# Side-chain swaps in a nanobody against a plant thioredoxin domain protein

The target was a thioredoxin domain-containing protein from flowering plants (Mesangiospermae).

Target sequence: MGGKTKFSLKQMEGGEEPSWTEEDKSKELQGTGLKLPLNRHGNLKSASSDQKLTLILQSIRSSKTPAVINYGASWCHVCSQILPKFCQFSNNFRRLSFVYADIDECPETTQHIRYTPTFHFFRDGERVDEMLGAGEERLQDRLWLHS

Starting nanobody (VHH): QVQLVESGGGLVQAGGSLRLSCAASGLTSSLIMMAWFRRAPGKEREFVAAIILKSGRIYYADSVKGRFTISRDHAKNTVSLQMNSLRPEDTAVYYCAAEGGGGGLFVDNEDIYDYWGQGTRVTVSA

The two are predicted to dock like this:
Amino acid sequence: MGGKTKFSLKQMEGGEEPSWTEEDKSKELQGTGLKLPLNRHGNLKSASSDQKLTLILQSIRSSKTPAVINYGASWCHVCSQILPKFCQFSNNFRRLSFVYADIDECPETTQHIRYTPTFHFFRDGERVDEMLGAGEERLQDRLWLHS
Amino acid sequence: QVQLVESGGGLVQAGGSLRLSCAASGLTSSLIMMAWFRRAPGKEREFVAAIILKSGRIYYADSVKGRFTISRDHAKNTVSLQMNSLRPEDTAVYYCAAEGGGGGLFVDNEDIYDYWGQGTRVTVSA
Repeated sequence: MGGKTKFSLKQMEGGEEPSWTEEDKSKELQGTGLKLPLNRHGNLKSASSDQKLTLILQSIRSSKTPAVINYGASWCHVCSQILPKFCQFSNNFRRLSFVYADIDECPETTQHIRYTPTFHFFRDGERVDEMLGAGEERLQDRLWLHS
Repeated sequence: QVQLVESGGGLVQAGGSLRLSCAASGLTSSLIMMAWFRRAPGKEREFVAAIILKSGRIYYADSVKGRFTISRDHAKNTVSLQMNSLRPEDTAVYYCAAEGGGGGLFVDNEDIYDYWGQGTRVTVSA
């Protein structure tokens, strides 16, 4: 199990294991009512507020860690369908940091999001790509490209 | 299951204002989002504004931003569109639309909206 990514907010939620549980790692994701694959590398987190998402974005810029942010909503059916795959991909692409953000929980920092799901890809502290909609193969291809 | 009825259309001079209303009835507790679209003569229907009912999150088309305001009256299951600084190019039939299936946020894609009103005509004279 690698160390935390530089933009990880897991430390804000009580630190590393042994306190880790599926519930701890997916607090905001559990609000969706979904049973999700376990994240094995500590590279998946959710933003439960504008404050948390701002900190995550600042960390991505300063650390330049490659990242992907999945913007969704709890009422969005296609968001719920792709989210388990997004979580699975976090295990396959351990060098990327994976972030889920609910647009209703993060209303100020997600004002620019007009479609869900929307995936933003970051490299060297900058957004380098945007994928609109839920396509597993498209998502996998983009993750490979930016990994 | 949900019926939408628009009102408030009419004839107005350029620079004037109108307020459209959309009353929703039926199984309205299932609705997630309501929107206004418009169709000008000879054109395709285009997005104007939308509101996510639970959170109050609002979206506008660039062409109306700053001039139009969408709002909701929870007590009356009514969504309104206040249209200020009207221009002749705002002349159109305005439609209320609603989405309740949870298909995702695609505010300007008319295909995601399950329910539509019959439309109300707005004419802006020069």

The site lay mostly in target loops, covering Trp75 and Cys76, a stretch from Ile103 to Gln111, and the segment from Ile113 to Thr116, plus helical His77 and Val78. Both chains are numbered sequentially, without an antibody numbering scheme. All structures and binding effects here are model predictions, so experiments might show something different.

## Variant 1: F106L

The CDR3 swap F106L ranked lower than the starting nanobody, which stayed the working design. Binder Phe106 had rested against target Tyr115, whereas the leucine variant could not be placed reliably. Losing contact between aromatic rings may have mattered, but no new contacts were available to support that reading.

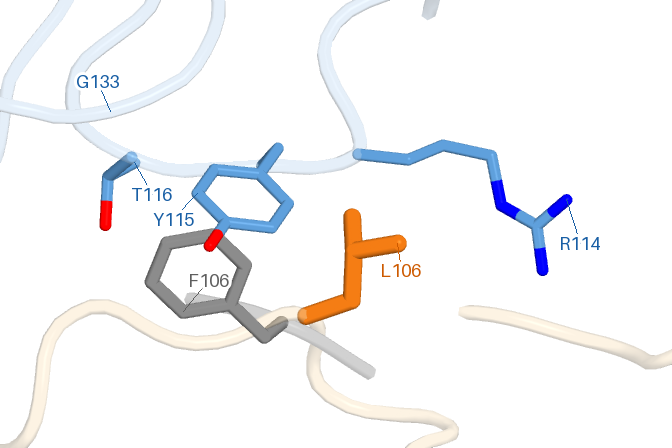
F106L is shown near target Arg114, Tyr115 and Thr116, with the old side chain gray, the new one orange and target residues blue. In every panel, a dashed line is a polar contact in that particular model; the description keeps to bonds found in a majority of the models.

## Variant 2: L105F

L105F, also in CDR3, was predicted to weaken binding and was dropped. Binder Leu105 had nestled among target Trp75, Arg114, Tyr115 and Thr116, with its backbone hydrogen-bonded to Thr116. Phenylalanine gave no dependable pose. Both side chains are hydrophobic, so the ring's size or shape was the likelier problem.

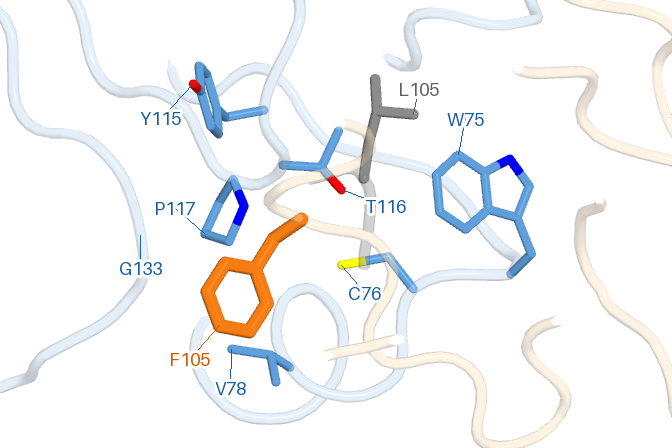
L105F is shown among target residues including Trp75, Tyr115 and Thr116.

## Variant 3: G104T and D108L

Together, the CDR3 swaps G104T and D108L had a negative predicted effect, and neither was kept. Binder Gly104 had only grazed target Trp75, Cys76 and Thr116, while binder Asp108 had leaned on target Tyr115 and hydrogen-bonded to it. The variant's placement was uncertain. Threonine might have crowded the loop, and leucine cannot make a side-chain hydrogen bond, but the effects could not be separated.

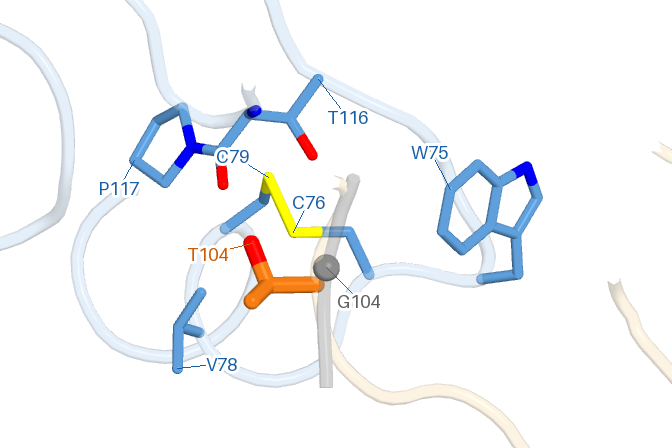
G104T is shown near target Trp75, Cys76 and Thr116, with the variant overlaid on the earlier design's pose.

## Variant 4: G103A

G103A left the ranking about the same. At this CDR3 position, glycine and alanine alike only brushed target Val78. The extra methyl group seemed to be tolerated without finding anything useful to touch, and the working design retained glycine.

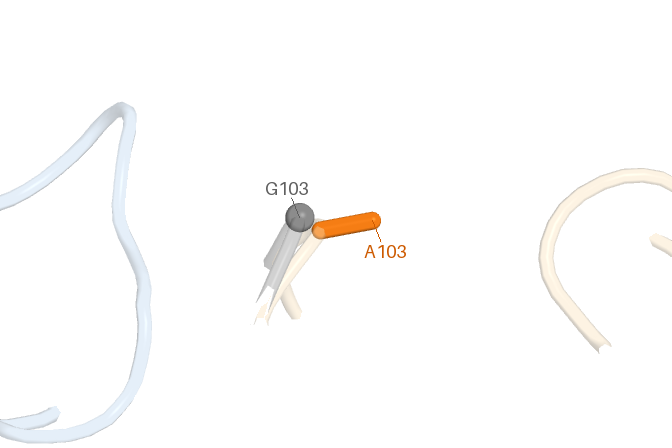
G103A is shown with no target residue near enough to be drawn.

## Variant 5: I52R and F106V

The variant combining I52R in CDR2 with F106V in CDR3 was expected to be a much weaker binder and was discarded. Binder Ile52 had lain against target Trp75, and binder Phe106 against target Tyr115. No trustworthy pose emerged afterward. A long, charged side chain replaced a hydrophobic one just as an aromatic ring was removed, and either change could have contributed.

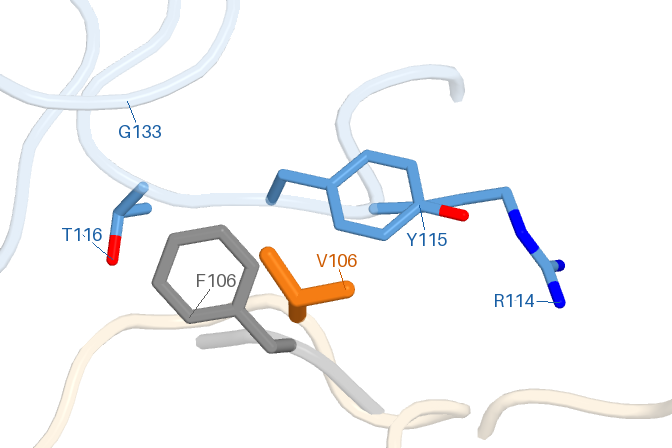
F106V is shown near target Arg114, Tyr115 and Thr116, with the variant superimposed on the earlier design's pose.

## Variant 6: R57K and I112F

Pairing R57K in CDR2 with I112F in CDR3 was predicted to strengthen binding, and this became the working design. Binder Arg57 had touched target Ile103 and hydrogen-bonded to its backbone, as well as to the backbone and side chain of target Thr110. Lysine preserved the Ile103 packing and Thr110 bonds, but traded the Ile103 backbone bond for one to target Pro107, which it also lay against.

Binder position 112 made no lasting target contact with either residue. Elsewhere, binder Val107 gained a backbone-to-backbone hydrogen bond with target Arg114, and binder Asp108 lost its packing against target Tyr115. Lysine may have fitted the target loop's carbonyls better, although an indirect contribution from binder Phe112 remained possible.

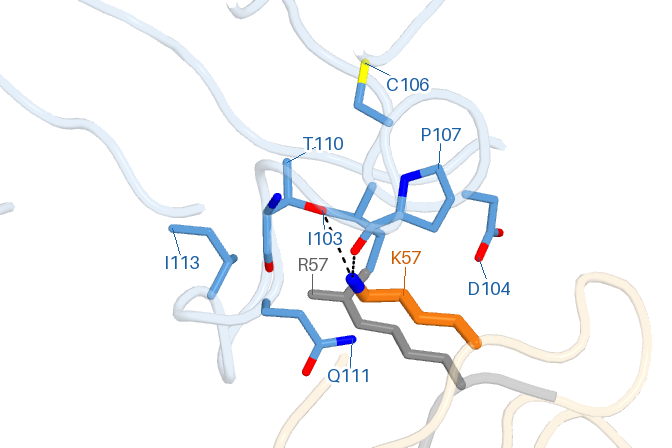
R57K is shown beside target residues including Ile103, Pro107 and Thr110.

## Variant 7: E99F

E99F in CDR3 ranked higher and was carried forward. Binder Glu99 had made no consistent contact with the target, whereas phenylalanine settled against target Trp75. A tryptophan offers a broad, largely nonpolar face, so covering it with another ring was a plausible source of the gain. Binder Ile52 also picked up contact with target Asp104, while binder Gly102 lost its backbone hydrogen bond to target His77.

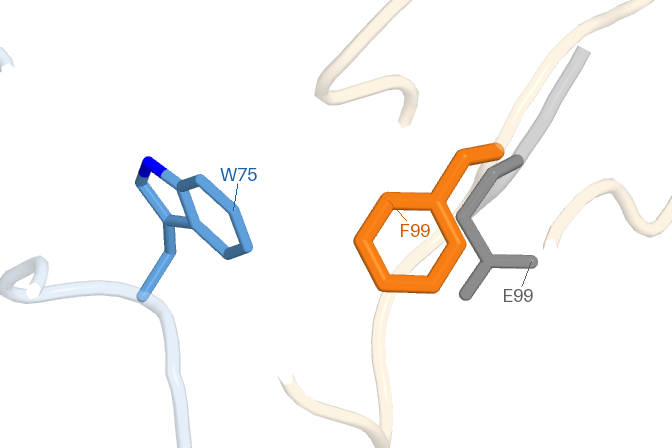
E99F is shown next to target Trp75.

## Variant 8: L105F

On the updated working design, L105F had a strongly negative predicted effect, so leucine stayed. Phenylalanine kept the contact with target Trp75 and the backbone-to-backbone bond with target Thr116. However, it lost leucine's packing against target Arg114, Tyr115 and Thr116, along with the bond from its own backbone to the Thr116 side chain. Binder Lys57 gained a bond to the target Ile103 backbone. The rigid ring apparently could not sit along the target segment as the smaller, branched leucine had.

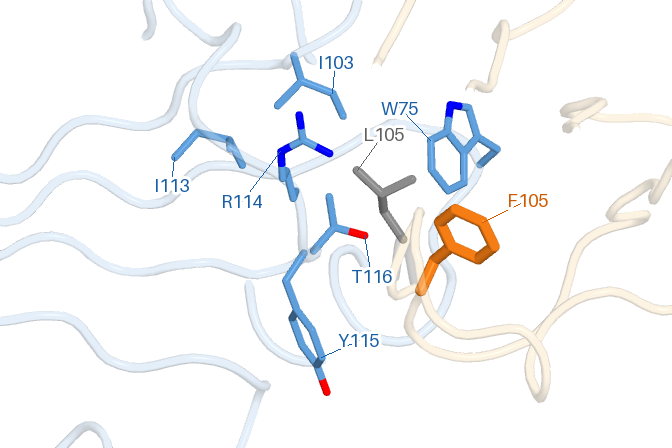
L105F is shown with target Trp75, Arg114, Tyr115 and Thr116 among its neighbors.

## Variant 9: F99Y and G102T

With F99Y and G102T in CDR3, predicted binding was essentially unchanged, and neither swap was adopted. Binder Tyr99 met target Trp75 as phenylalanine had. Binder Gly102 had hardly reached target His77, but threonine packed against it and restored the backbone hydrogen bond. The backbone of binder Ile58 also bonded to target Gln111. These added contacts brought no net benefit, for reasons the structure left unclear.

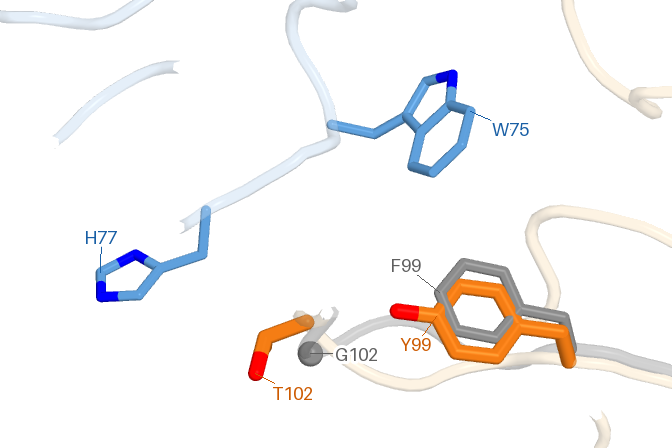
G102T and F99Y are shown with target Trp75 and His77.

## Variant 10: F99M and V107I

F99M plus V107I, both in CDR3, ranked lower and was set aside. Binder Met99 still touched target Trp75, and binder Ile107 retained valine's packing and backbone bond with target Arg114.

Around them, binder Tyr59 lost contact with target Arg114, and binder Lys57 switched a hydrogen bond from the backbone of target Pro107 to that of Ile103. Binder Gly102 and Asp108 gained bonds to target His77 and Tyr115, respectively. Methionine may have covered the tryptophan less well than a ring, or isoleucine may have crowded its neighbors, but neither was tested alone.

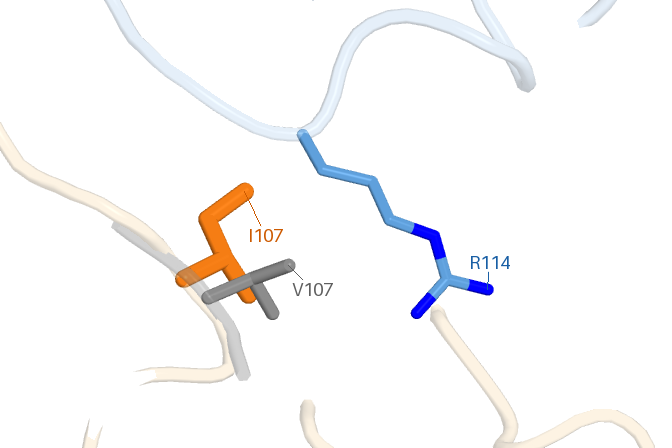
V107I is shown alongside target Arg114.

## Variant 11: I32H

A weaker binder was expected from the CDR1 swap I32H, so isoleucine was retained. Both residues contacted target Trp75, but CDR2 fared differently. Binder Ile52 lost its packing and binder Ser55 its hydrogen bond with target Asp104, while binder Lys57 exchanged packing against target Ile103 for Gln111. Binder Gly102 regained its backbone bond to target His77. The more polar histidine perhaps sat differently on the tryptophan and disturbed the neighboring loop.

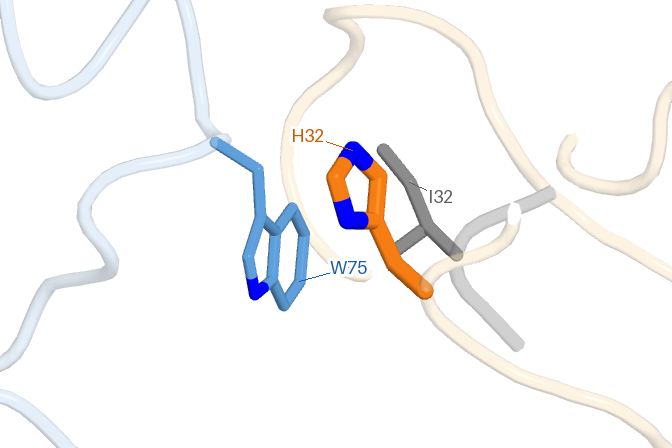
I32H is shown beside target Trp75.

## Variant 12: K57R and L105F

Combining K57R with L105F was predicted to weaken binding greatly, and the working design stood. Binder Arg57 gave up lysine's contacts with target Pro107 but hydrogen-bonded to target Ile103, Thr110 and Ile113, packing against Ile103 and Thr110 too. Binder Phe105 again held only target Trp75 and the backbone-to-backbone bond with Thr116. Since L105F alone had caused a large drop on this same design, it was probably the main cause here.

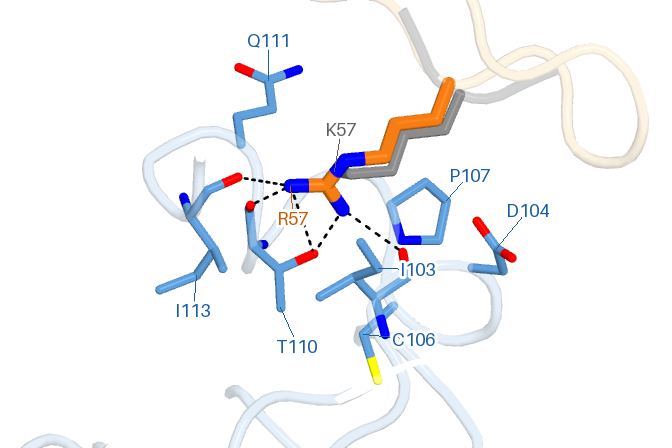
K57R is shown near target Ile103, Pro107, Thr110 and Ile113.

## Variant 13: V107Y

V107Y ranked far lower and was rejected. Tyrosine still lay against target Arg114 and hydrogen-bonded to it, but valine's backbone-to-backbone bond with that residue disappeared. Binder Tyr59 also lost its contact with target Arg114, and binder Lys57 bonded to the backbone of target Ile103 in place of Pro107. The same changes at binder Tyr59 and Lys57 had appeared in the variant containing V107I, suggesting that extra bulk here disturbed the fit.

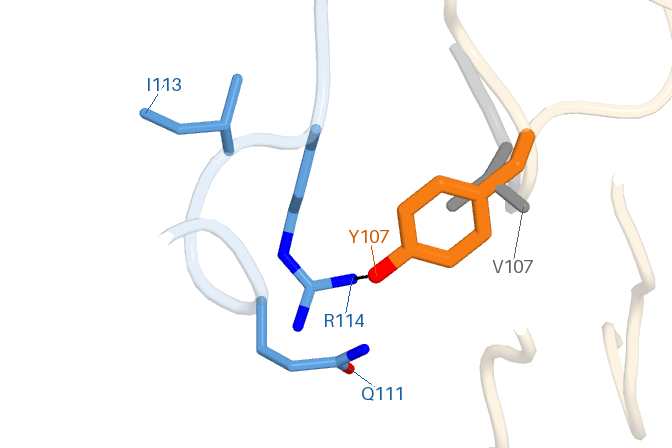
V107Y is shown near target Gln111, Ile113 and Arg114, with the old binder overlaid on the new pose.

## Variant 14: F106D

The predicted effect of F106D was positive, and it joined the working design. Aspartate rested against target Tyr115 just as phenylalanine had, so the contacts did not explain the gain. Its negative charge may have complemented nearby target Arg114. Given leucine's poorer showing on the starting design, a smaller side chain alone seemed an unlikely explanation.

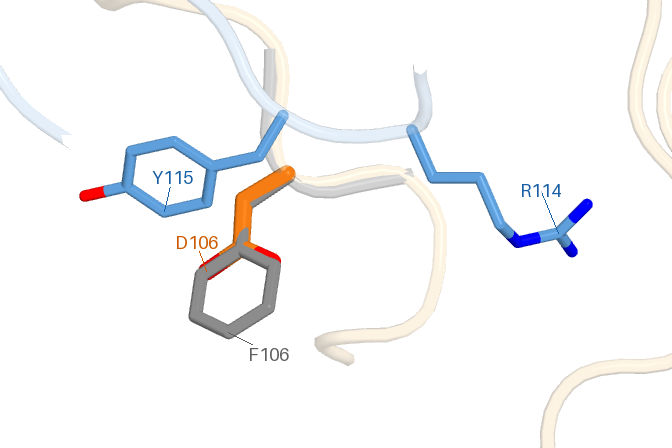
F106D is shown with target Arg114 and Tyr115.

## Variant 15: D108E

D108E in CDR3 was expected to give a weaker binder and was not kept. In the working design, binder Asp108 formed a salt bridge with target Arg114, and glutamate formed one as well. The contacts therefore offered no clear cause, though the longer, more flexible side chain may have been costlier to hold in place.

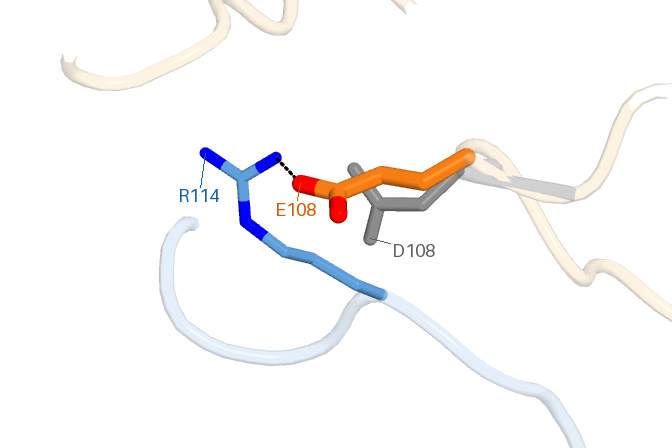
D108E is shown next to target Arg114.

## The design with R57K, E99F, F106D and I112F

The best design overall was variant 14, which carried R57K, E99F, F106D and I112F. It ranked far higher than the starting nanobody, and its interface was predicted with confidence.

Final sequence: QVQLVESGGGLVQAGGSLRLSCAASGLTSSLIMMAWFRRAPGKEREFVAAIILKSGKIYYADSVKGRFTISRDHAKNTVSLQMNSLRPEDTAVYYCAAFGGGGGLDVDNEDFYDYWGQGTRVTVSA

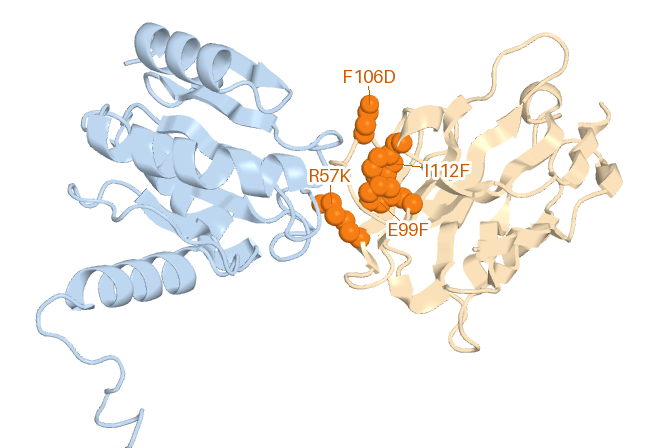
The whole final complex is shown with the target pale blue, the binder pale orange and the side chains changed from the start as orange spheres.

## What this target wants from a binder

The predictions favored a CDR3 fitted closely along target Arg114 to Thr116. Binder Leu105 bridged that segment and target Trp75, while compact binder Val107 paired its backbone with that of target Arg114. Aspartate was preferred at binder position 106, against target Tyr115, and at binder position 108, in a salt bridge with target Arg114. Binder Tyr59 and Tyr60 also engaged this region but were never varied.

At target Trp75, the models favored hydrophobic Ile32 and an aromatic ring at position 99 of the binder. In CDR2, binder Ile52 and Ser55 met target Asp104, and binder Lys57 reached target Ile103, Pro107 and Thr110, although lysine's benefit was never separated from that of I112F.

The predictions argued most strongly against phenylalanine at binder position 105 and tyrosine at 107, and also against histidine at 32, leucine at 106 and glutamate at 108. The pairs I52R with F106V, G104T with D108L, and F99M with V107I were disfavored too. Preserving the close fit along the target's Arg114 to Thr116 segment appeared to matter more than adding hydrogen bonds elsewhere.